Interviewer: What is the starting design, and how does it sit on its target? The target is the ElaA protein from Bacillaceae, or possibly one domain of it: MALEWKVRSFEELGTEDLYDILKLRVDVFIVEQNSPYKDLDGKDQTTWHLTATDEGKLVAYARLFDVDEQREARIGRVIVSADARTGGLGQELMRRSIQWLDEKWQRPVIRITAQAHLERFYEKVGFVAVSEPFDEDGILHIAMLRK

The design is a 63-residue minibinder: SEEEAYEFAKRKMLLYAGLEKEKEVLDFLEENADMVKASADSDYVEIALFEKFFKKFGLKYGQ

Here is the predicted structure of the unmutated complex.
């Protein structure tokens, strides 16, 4: 399977690609979730959008933040569509997110705020928990870093 | 290992559900024992196990 991987700013997304991204974020939420989540948080306009498409169909997505004042980059909104879960796409998505940030910012510290049950998944791509569990929007999370 | 996967699942599920619901969590783990064992070798099975847990316990979750 030959996937097309792109990282684009908000302005570089066409309206159709933006719609597809938001639809994927909603579809995963609706199909796999029984809890509403306010997905549109005002940050999409100032972040980078990593997409994987299979013959034009969006199958994976992550939102990438440039470094902040502490020189930490961030990754969020990590999604693999249900139809494309092949055992490795989630890890490849994370590796490509990390690689892009590493190239742009010369291997910055990368932060994620992960749901607590995903700790083992993120550990396999180099993240380590650095906080106790905390409630965010009614869901338990942990902060993790790739140093 | 299968033991590490079980202990991880139990620990996180108790964290989410609360210690007062320990019996319900242990019952869930036993009812889904094959899936718990498979989660040791598959991230997708582990994620699916937790989604099933969240739905059964009426808990909010995202990705």
């Amino acid at each position: 399977m030959a996937l097309e991987w792109k990282v684009r700013s908000f302005e570089e997304l066409g309206t159709e690609d933006l719609y597809d991204i938001l639809k994927l974020r909603v579809d995963v939420f609706i199909v796999e979730q029984n809890s509403p989540y306010k997905d549109l948080d005002g940050k999409d306009q100032t972040t980078w959008h990593l997409t994987a498409t299979d013959e034009g169909k969006l199958v994976a997505y992550a939102r990438l933040f440039d470094v902040d004042e502490q020189r930490e980059a961030r990754i969020g909104r990590v999604i693999v569509s249900a139809d494309a879960r092949t055992g490795g796409l989630g890890q490849e998505l994370m590796r490509r997110s990390i690689q892009w940030l590493d190239e742009k910012w010369q291997r910055p510290v990368i932060r994620i705020t992960a749901q607590a049950h995903l700790e083992r998944f993120y550990e396999k791509v180099g993240f380590v928990a650095v906080s106790e569990p905390f409630d965010e929007d009614g869901i338990l999370h942990i902060a993790m870093l790739r140093k | 290992s299968e033991e590490e996967a079980y202990e991880f699942a139990k620990r996180k599920m108790l964290l989410y559900a609360g210690l007062e619901k320990e019996k319900e969590v242990l019952d869930f783990l036993e009812e889904n024992a094959d899936m718990v064992k498979a989660s040791a070798d598959s991230d997708y099975v582990e994620i699916a196990l937790f989604e099933k847990f969240f739905k059964k316990f009426g808990l909010k979750y995202g990705q």

Designer: Every structure and outcome here is computed, and none has been checked by experiment. The binder lays its first and third helices against the target's A116 to K124 stretch, with the first also reaching target P133 and L140. Its C-terminal loop runs past target Q33, Q115 and I139.

Interviewer: Take Y16Q+Y44F. In the first helix, Y16 packs against target A116, H117 and L140 and hydrogen-bonds to their backbones and the H117 side chain. In the third, Y44 lies along target R85, T86 and G87 and bonds to the G90 backbone. What happens?

Designer: The pair is predicted to be tolerated, scoring about level with the start, which remains the running best. Q16 bonds to the backbone of target G138 and L140 and still rests on L140, while F44 keeps only R85. Perhaps neither tyrosine contributes as much as its contacts suggest, though a gain could be masking a loss.

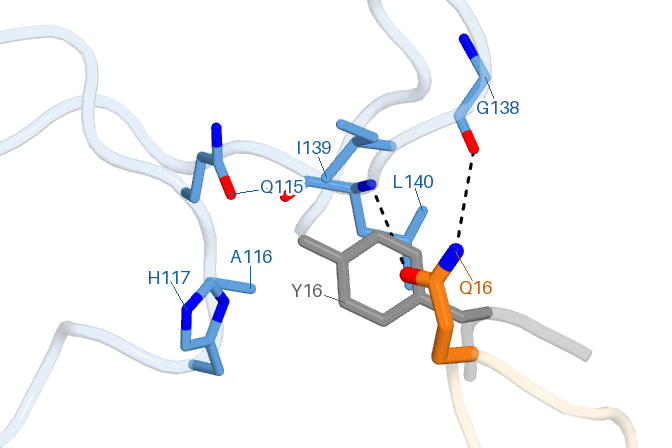
Y16Q beside target A116, H117, G138 and L140, with the old side chain gray, the new one orange and target residues blue. The close-ups each come from a single predicted structure, whose polar contacts are dashed; the text goes by what most predictions agree on, which may be fewer bonds.

Interviewer: What about E46D? In the third helix, E46 leans on target R120 and forms a salt bridge with it.

Designer: It scores below the running best, and the binder has no reliable placement. Aspartate keeps the charge but is one methylene shorter, so it may not reach the arginine as well. It also favors helices less than glutamate does.

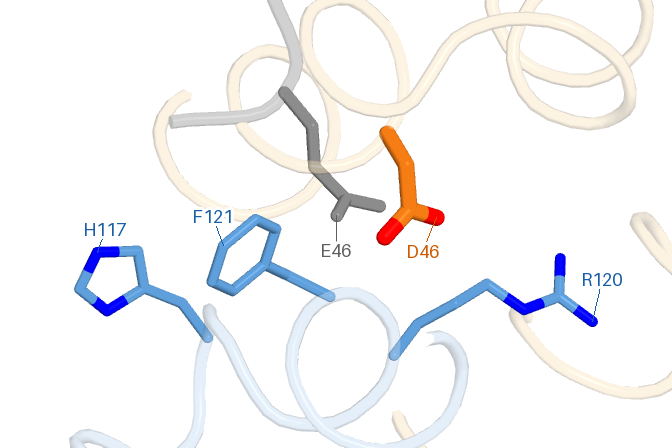
E46D near target H117, R120 and F121.

Interviewer: And Y16A+L59F? That removes the tyrosine lying against target A116, H117 and L140, and enlarges a loop leucine that has no consistent target contact.

Designer: This is predicted to be severely damaging, with no trustworthy bound arrangement. A bulkier residue at 59 could disturb the binder's own packing, but this variant cannot separate the two substitutions.

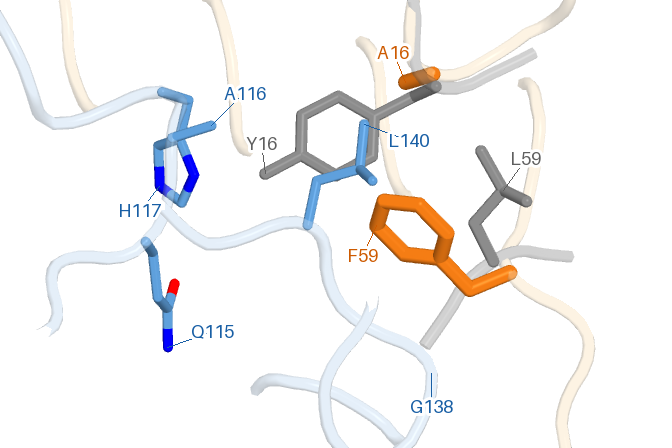
Y16A+L59F with target Q115, A116, H117 and L140.

Interviewer: How does A5V+G62Y fare? A5, in the first helix, just grazes target R120. G62, in the loop, bonds through its backbone to target Q33 and Q115.

Designer: It scores above the start and becomes the running best. V5 still only grazes R120. Y62 keeps the backbone bond to Q115 and packs against target F29, Q33, Q115 and I139, while the backbone of binder Y61 picks up a bond to Q33. A ring covering surface that glycine left bare is a plausible explanation, although the substitutions come together.

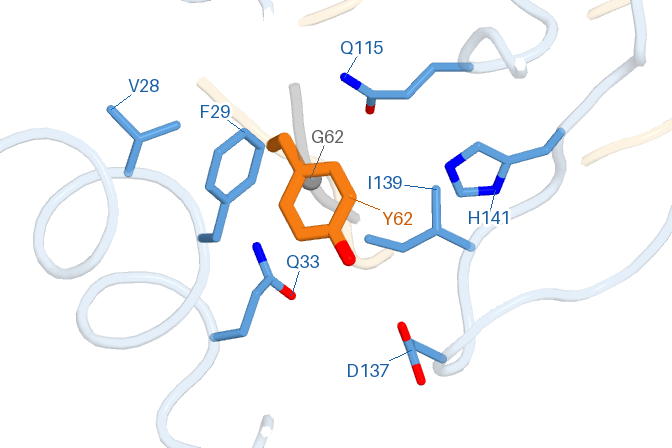
G62Y among target F29, Q33, Q115 and I139.

Interviewer: What does L15R do? That first-helix leucine rests on target P133 and L140.

Designer: The variant falls far below the running best and cannot be placed with confidence. Proline and leucine offer a nonpolar patch, which probably suits leucine and gives arginine's charge little compensation for shedding water.

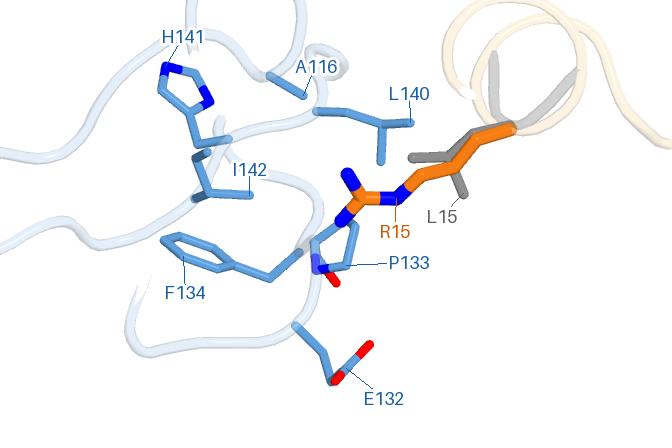
L15R laid onto the earlier design's pose, near target P133 and L140.

Interviewer: Now Y16A alone, with V5 and Y62 in place. The tyrosine still packs on target A116, H117 and L140 and hydrogen-bonds to the first two.

Designer: It is predicted to be advantageous and is carried forward. A16 only brushes target L140, so contacts do not explain the gain. The tyrosine may have been crowding the interface, and alanine favors a helix. This casts suspicion on L59F in the earlier pair, though the background has changed too.

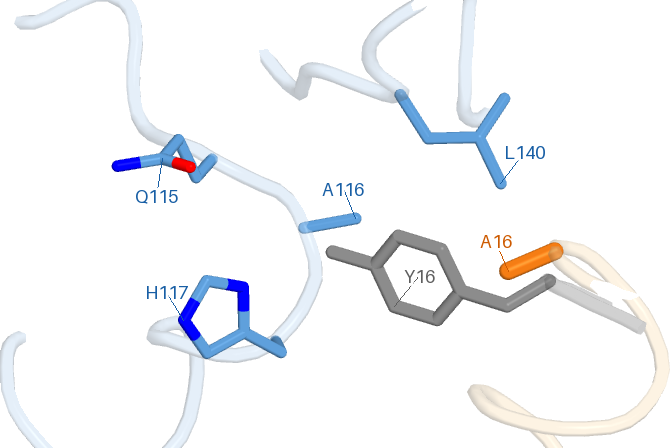
Y16A beside target A116, H117 and L140.

Interviewer: Consider D43E+Q63M. In the third helix, D43 hydrogen-bonds to target Q91, packs on F121 and K124, and forms a salt bridge with K124. The binder's terminal Q63 skims target V28, E32 and Q33.

Designer: Together they score below the running best. E43 keeps the bond and the bridge but loses target F121, while M63 settles against target E32 and R85. The longer acid may fit less snugly, or methionine may be a poor match for charged neighbors.

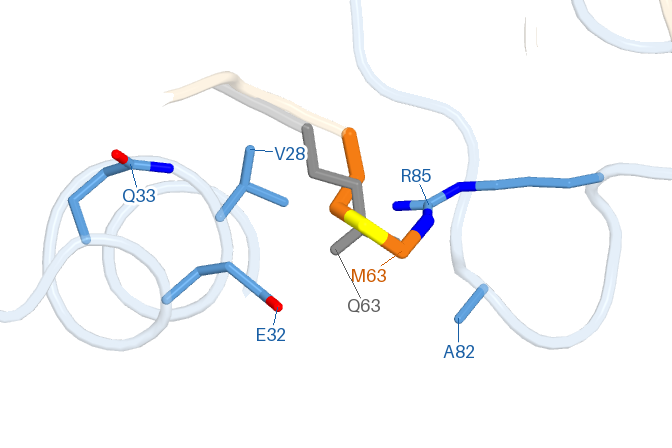
Q63M near target V28, E32, Q33 and R85.

Interviewer: What about Y62S? The ring lies against target F29, Q33, Q115 and I139, and its backbone bonds to Q115.

Designer: That is predicted to be damaging. S62 bonds through its backbone to target Q33 and Q115 and through its side chain to Q115, but the packing goes, as does binder Y61's bond to Q33. The new hydrogen bonds apparently cannot replace the ring, which supports a role for Y62 in the earlier gain.

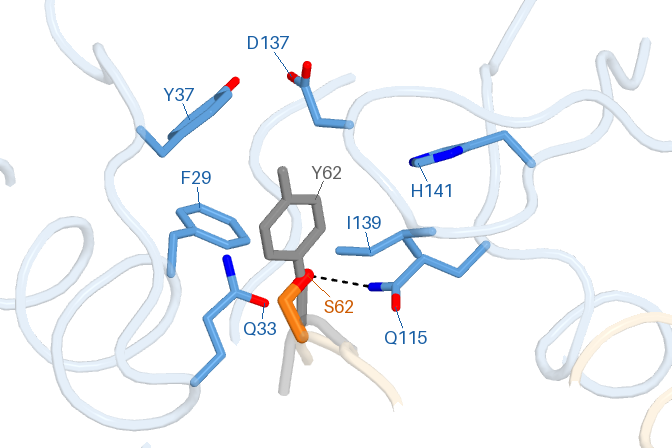
Y62S among target F29, Q33, Q115 and I139.

Interviewer: F50, in the third helix, packs against target H117. How does F50M compare?

Designer: It scores far below the running best, leaving the binder's position uncertain. Methionine is hydrophobic but flexible, and probably cannot reproduce the flat face that phenylalanine offers the histidine.

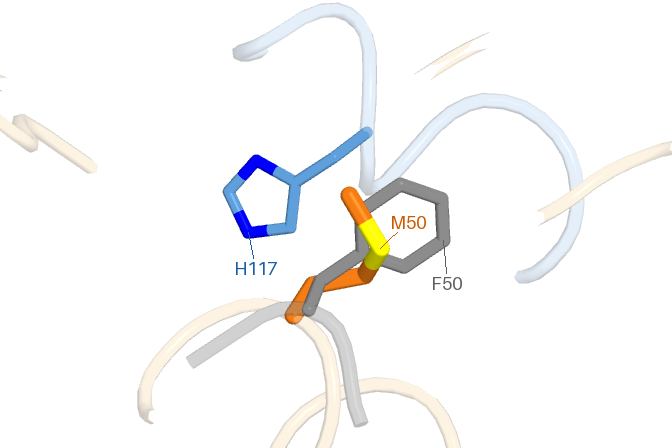
F50M beside target H117.

Interviewer: And F50T, replacing that same ring against target H117?

Designer: The prediction is again severe damage, with no dependable pose. Threonine is small, polar and branched near the backbone, an awkward combination in a helix. Both results suggest a need for the ring, either against the target or within the binder's fold.

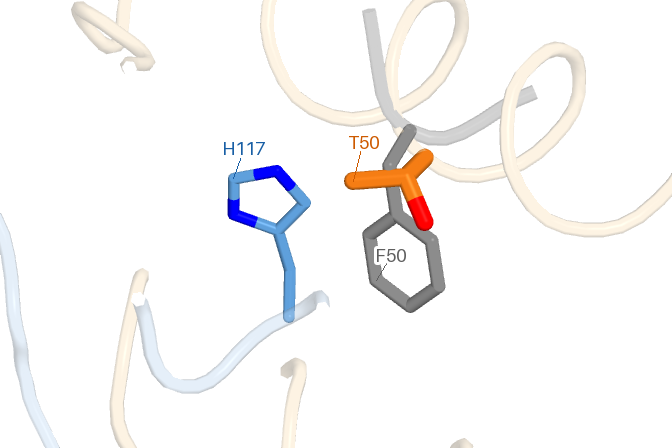
F50T beside target H117.

Interviewer: What happens with Y44D? At this point Y44 lies along the target loop of R85, T86 and G87.

Designer: The variant scores above the running best and takes its place. D44 makes only a glancing contact with target G87, so the contacts offer no explanation. An acid might suit the neighborhood of target R85, but no salt bridge appears. The ring's packing seems dispensable here.

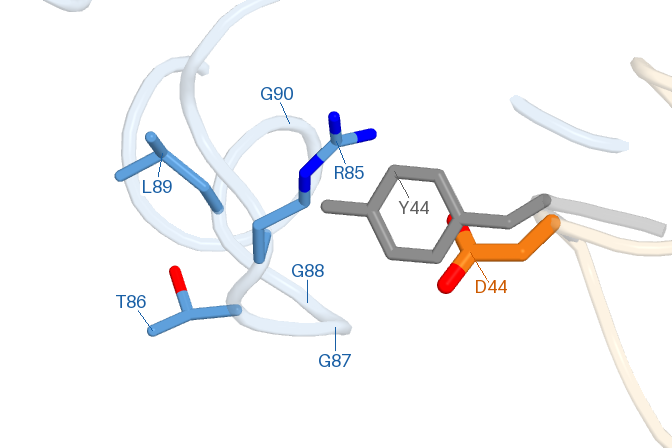
Y44D near target R85, T86 and G87.

Interviewer: How about Y61H? This loop tyrosine bonds to target Q33 through its backbone.

Designer: It is predicted to be damaging. H61 loses that bond and only skims target Q33, Q115 and I139. Since histidine has the same backbone groups, I infer that the larger ring helps hold the loop where the bond can form.

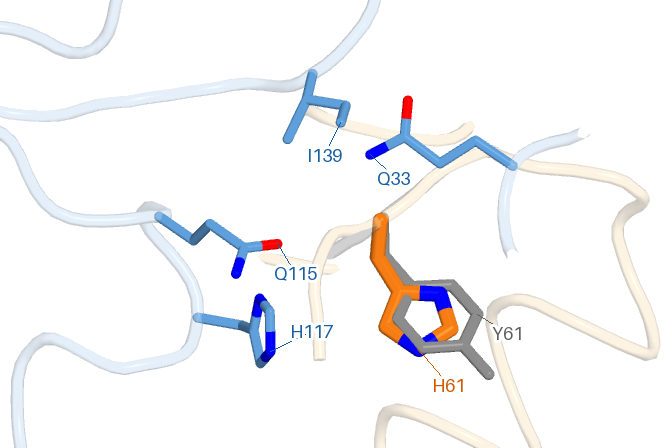
Y61H near target Q33, Q115 and I139.

Interviewer: Take K12I+Q63A. In the first helix, K12 packs on target A116 and E119 and forms a salt bridge with E119. Q63 lightly touches target V28, E32 and A82.

Designer: The pair is predicted to be advantageous and becomes the running best. I12 gives up the bridge and packs on target H117, while A63 grazes target V28, E32 and R85. Binder F8 now reaches H117 too, and binder K60 gains packing on target Q33. Closer nonpolar cover around the histidine may outweigh the salt bridge, but neither substitution is isolated.

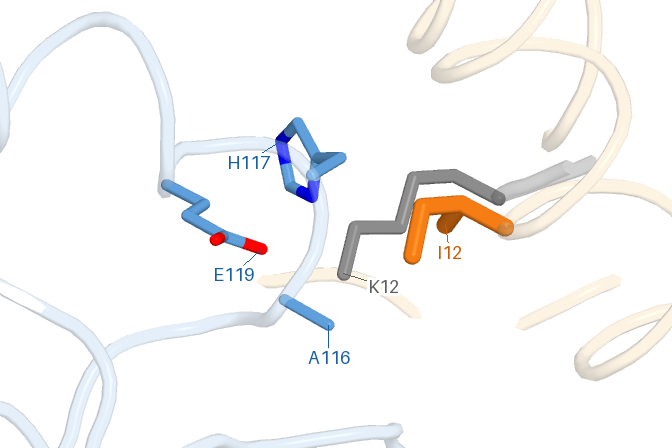
K12I beside target A116, H117 and E119.

Interviewer: What of Y62S+A63Q? Y62 still covers target F29, Q33, Q115 and I139, and A63 has only those light contacts.

Designer: This scores far below the running best. S62 retains packing on target F29 and Q33 and bonds to Q115, and Q63 bonds to target R85. However, binder K60 and Y61 lose their packing and backbone bond, respectively, to Q33. The loop seems less well seated without the ring, as with Y62S alone, though A63Q may add to the loss.

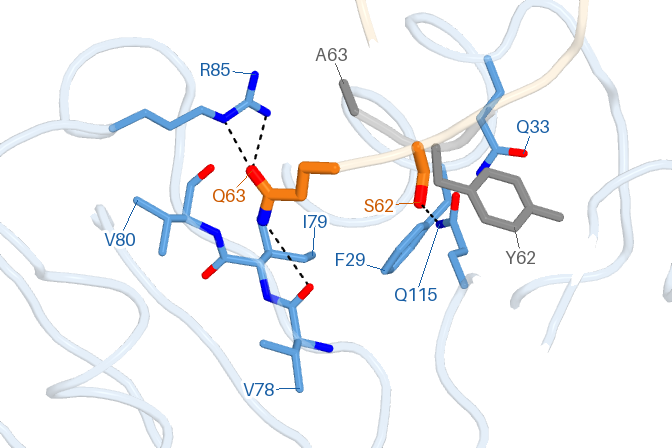
Y62S+A63Q near target F29, Q33, R85 and Q115.

Interviewer: F54, one helical turn beyond binder F50, also packs on target H117. What does F54L do?

Designer: It is predicted to be heavily damaging. L54 hardly reaches the histidine. Leucine keeps the hydrophobic character, so the loss probably reflects the ring's length and shape.

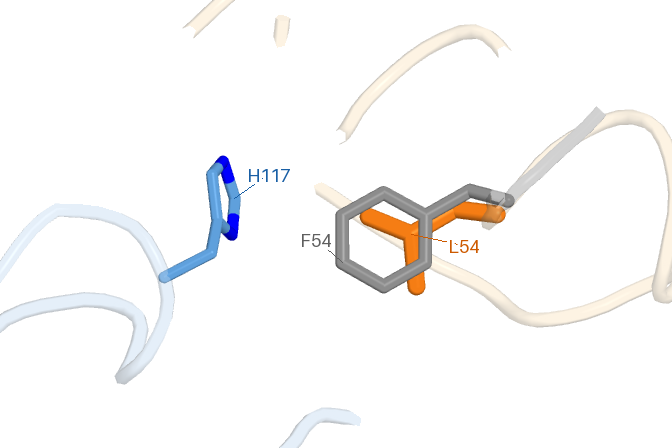
F54L beside target H117.

Interviewer: And Y61W, at the tyrosine whose backbone bonds to target Q33?

Designer: It is predicted to be tolerated, with essentially no change, so the running best keeps Y61. W61 preserves the bond, although binder K60 stops packing on Q33. Set beside histidine, this suggests that a large aromatic supports the loop, with nothing gained by going beyond tyrosine.

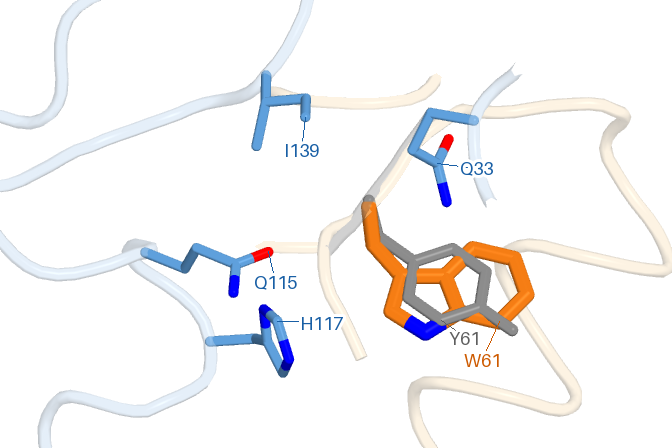
Y61W near target Q33, Q115 and I139.

Interviewer: How does A16V+F50R turn out? A16 brushes target L140, and F50 rests on target H117.

Designer: Far below the running best is where it scores, and no convincing complex emerges. F50R is the natural suspect, because both other replacements of that ring were severely damaging and arginine adds a charge. Valine's share is unknown.

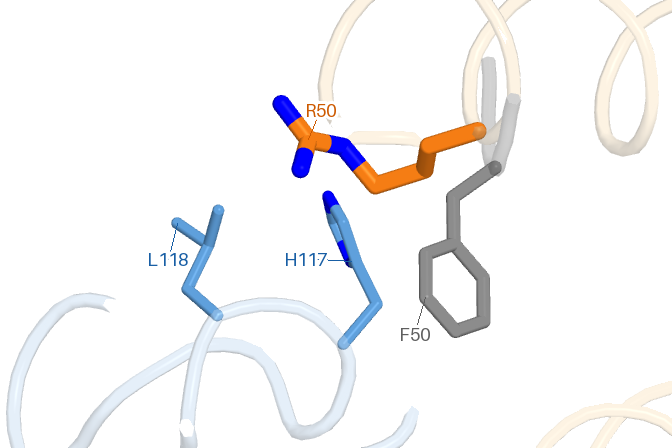
F50R laid onto the earlier design's pose, near target H117 and L118.

Interviewer: Consider F8L+K60R. In the first helix, F8 packs on target H117, E119 and R120. In the loop, K60 packs on target Q33 and I139 and bonds to S35 and the D137 backbone.

Designer: The pair is predicted to be severely damaging. L8 keeps only target R120, and R60 keeps its bonds and I139 but loses Q33. Binder V5 now packs on R120, and the backbones of binder S39 and A40 bond to it, which suggests a local rearrangement. Thinner cover on H117 could be responsible, but K60R cannot be cleared.

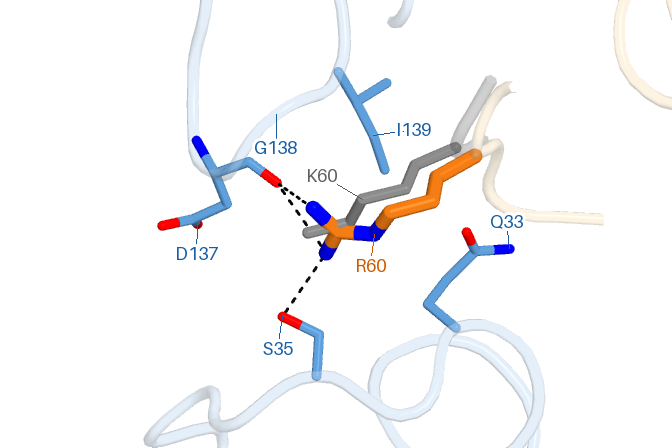
K60R among target Q33, S35, D137 and I139.

Interviewer: What about R11I+A63L? R11, in the first helix, barely meets target E119 and P133, and A63 grazes target V28, E32 and R85.

Designer: It scores far below the running best and has no reliable pose. Such faint contacts do not account for that. Leucine might crowd the terminus, or R11 might matter for the binder's helix or charge, and the variant cannot tell us which.

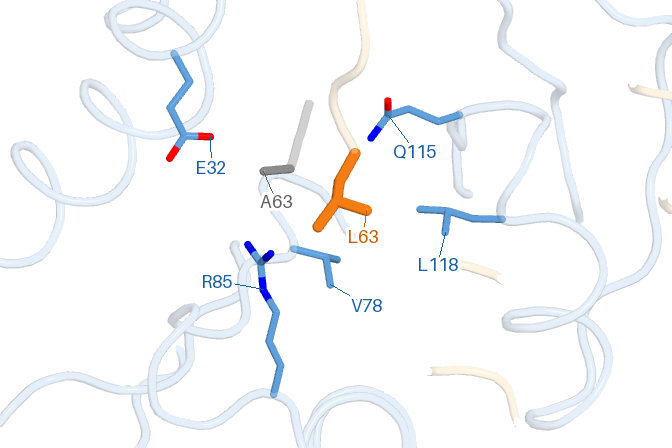
A63L laid onto the earlier design's pose, near target E32, V78 and R85.

Interviewer: Which design comes out best overall?

Designer: The one carrying A5V+K12I+Y16A+Y44D+G62Y+Q63A. It scores far above the start, and its interface is predicted with confidence. Its sequence is: SEEEVYEFAKRIMLLAAGLEKEKEVLDFLEENADMVKASADSDDVEIALFEKFFKKFGLKYYA

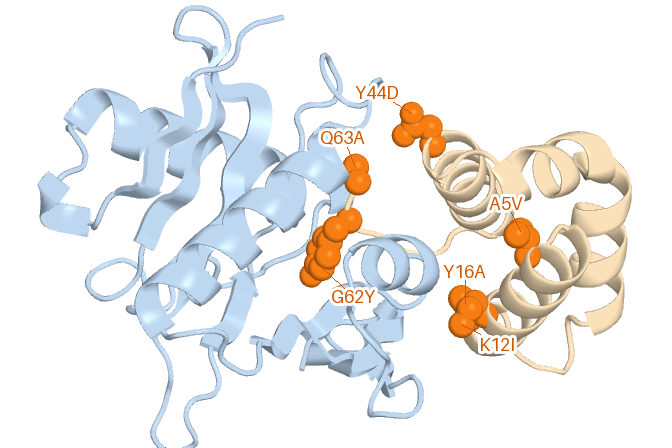
The whole final complex, with the target pale blue, the binder pale orange and the side chains that differ from the start as orange spheres.

Interviewer: So what does this target want from a binder?

Designer: The predictions favor nonpolar cover around target H117, supplied by binder F8, I12, F50 and F54, with the clearest case for rings at 50 and 54. Nearby, binder I47 meets target L118, and binder L15 suits the nonpolar patch at target P133. They favor acids facing the target's basic residues, with glutamate at binder position 46 for R120 and, less certainly, aspartate at 43 for K124.

In the binder's loop, they favor tyrosine at 62 against target F29, Q33, Q115 and I139, and a large aromatic at 61, with K60 bonding to target S35 and D137. Small residues do well at binder positions 16 and 44, and alanine at 63 is supported only in combination.

They argue against replacing the rings at 50 and 54, putting arginine at 15, shortening the acid at 46, or trading the ring at 62 for extra hydrogen bonds. Here, where a side chain packs seems to matter more than how many residues it touches.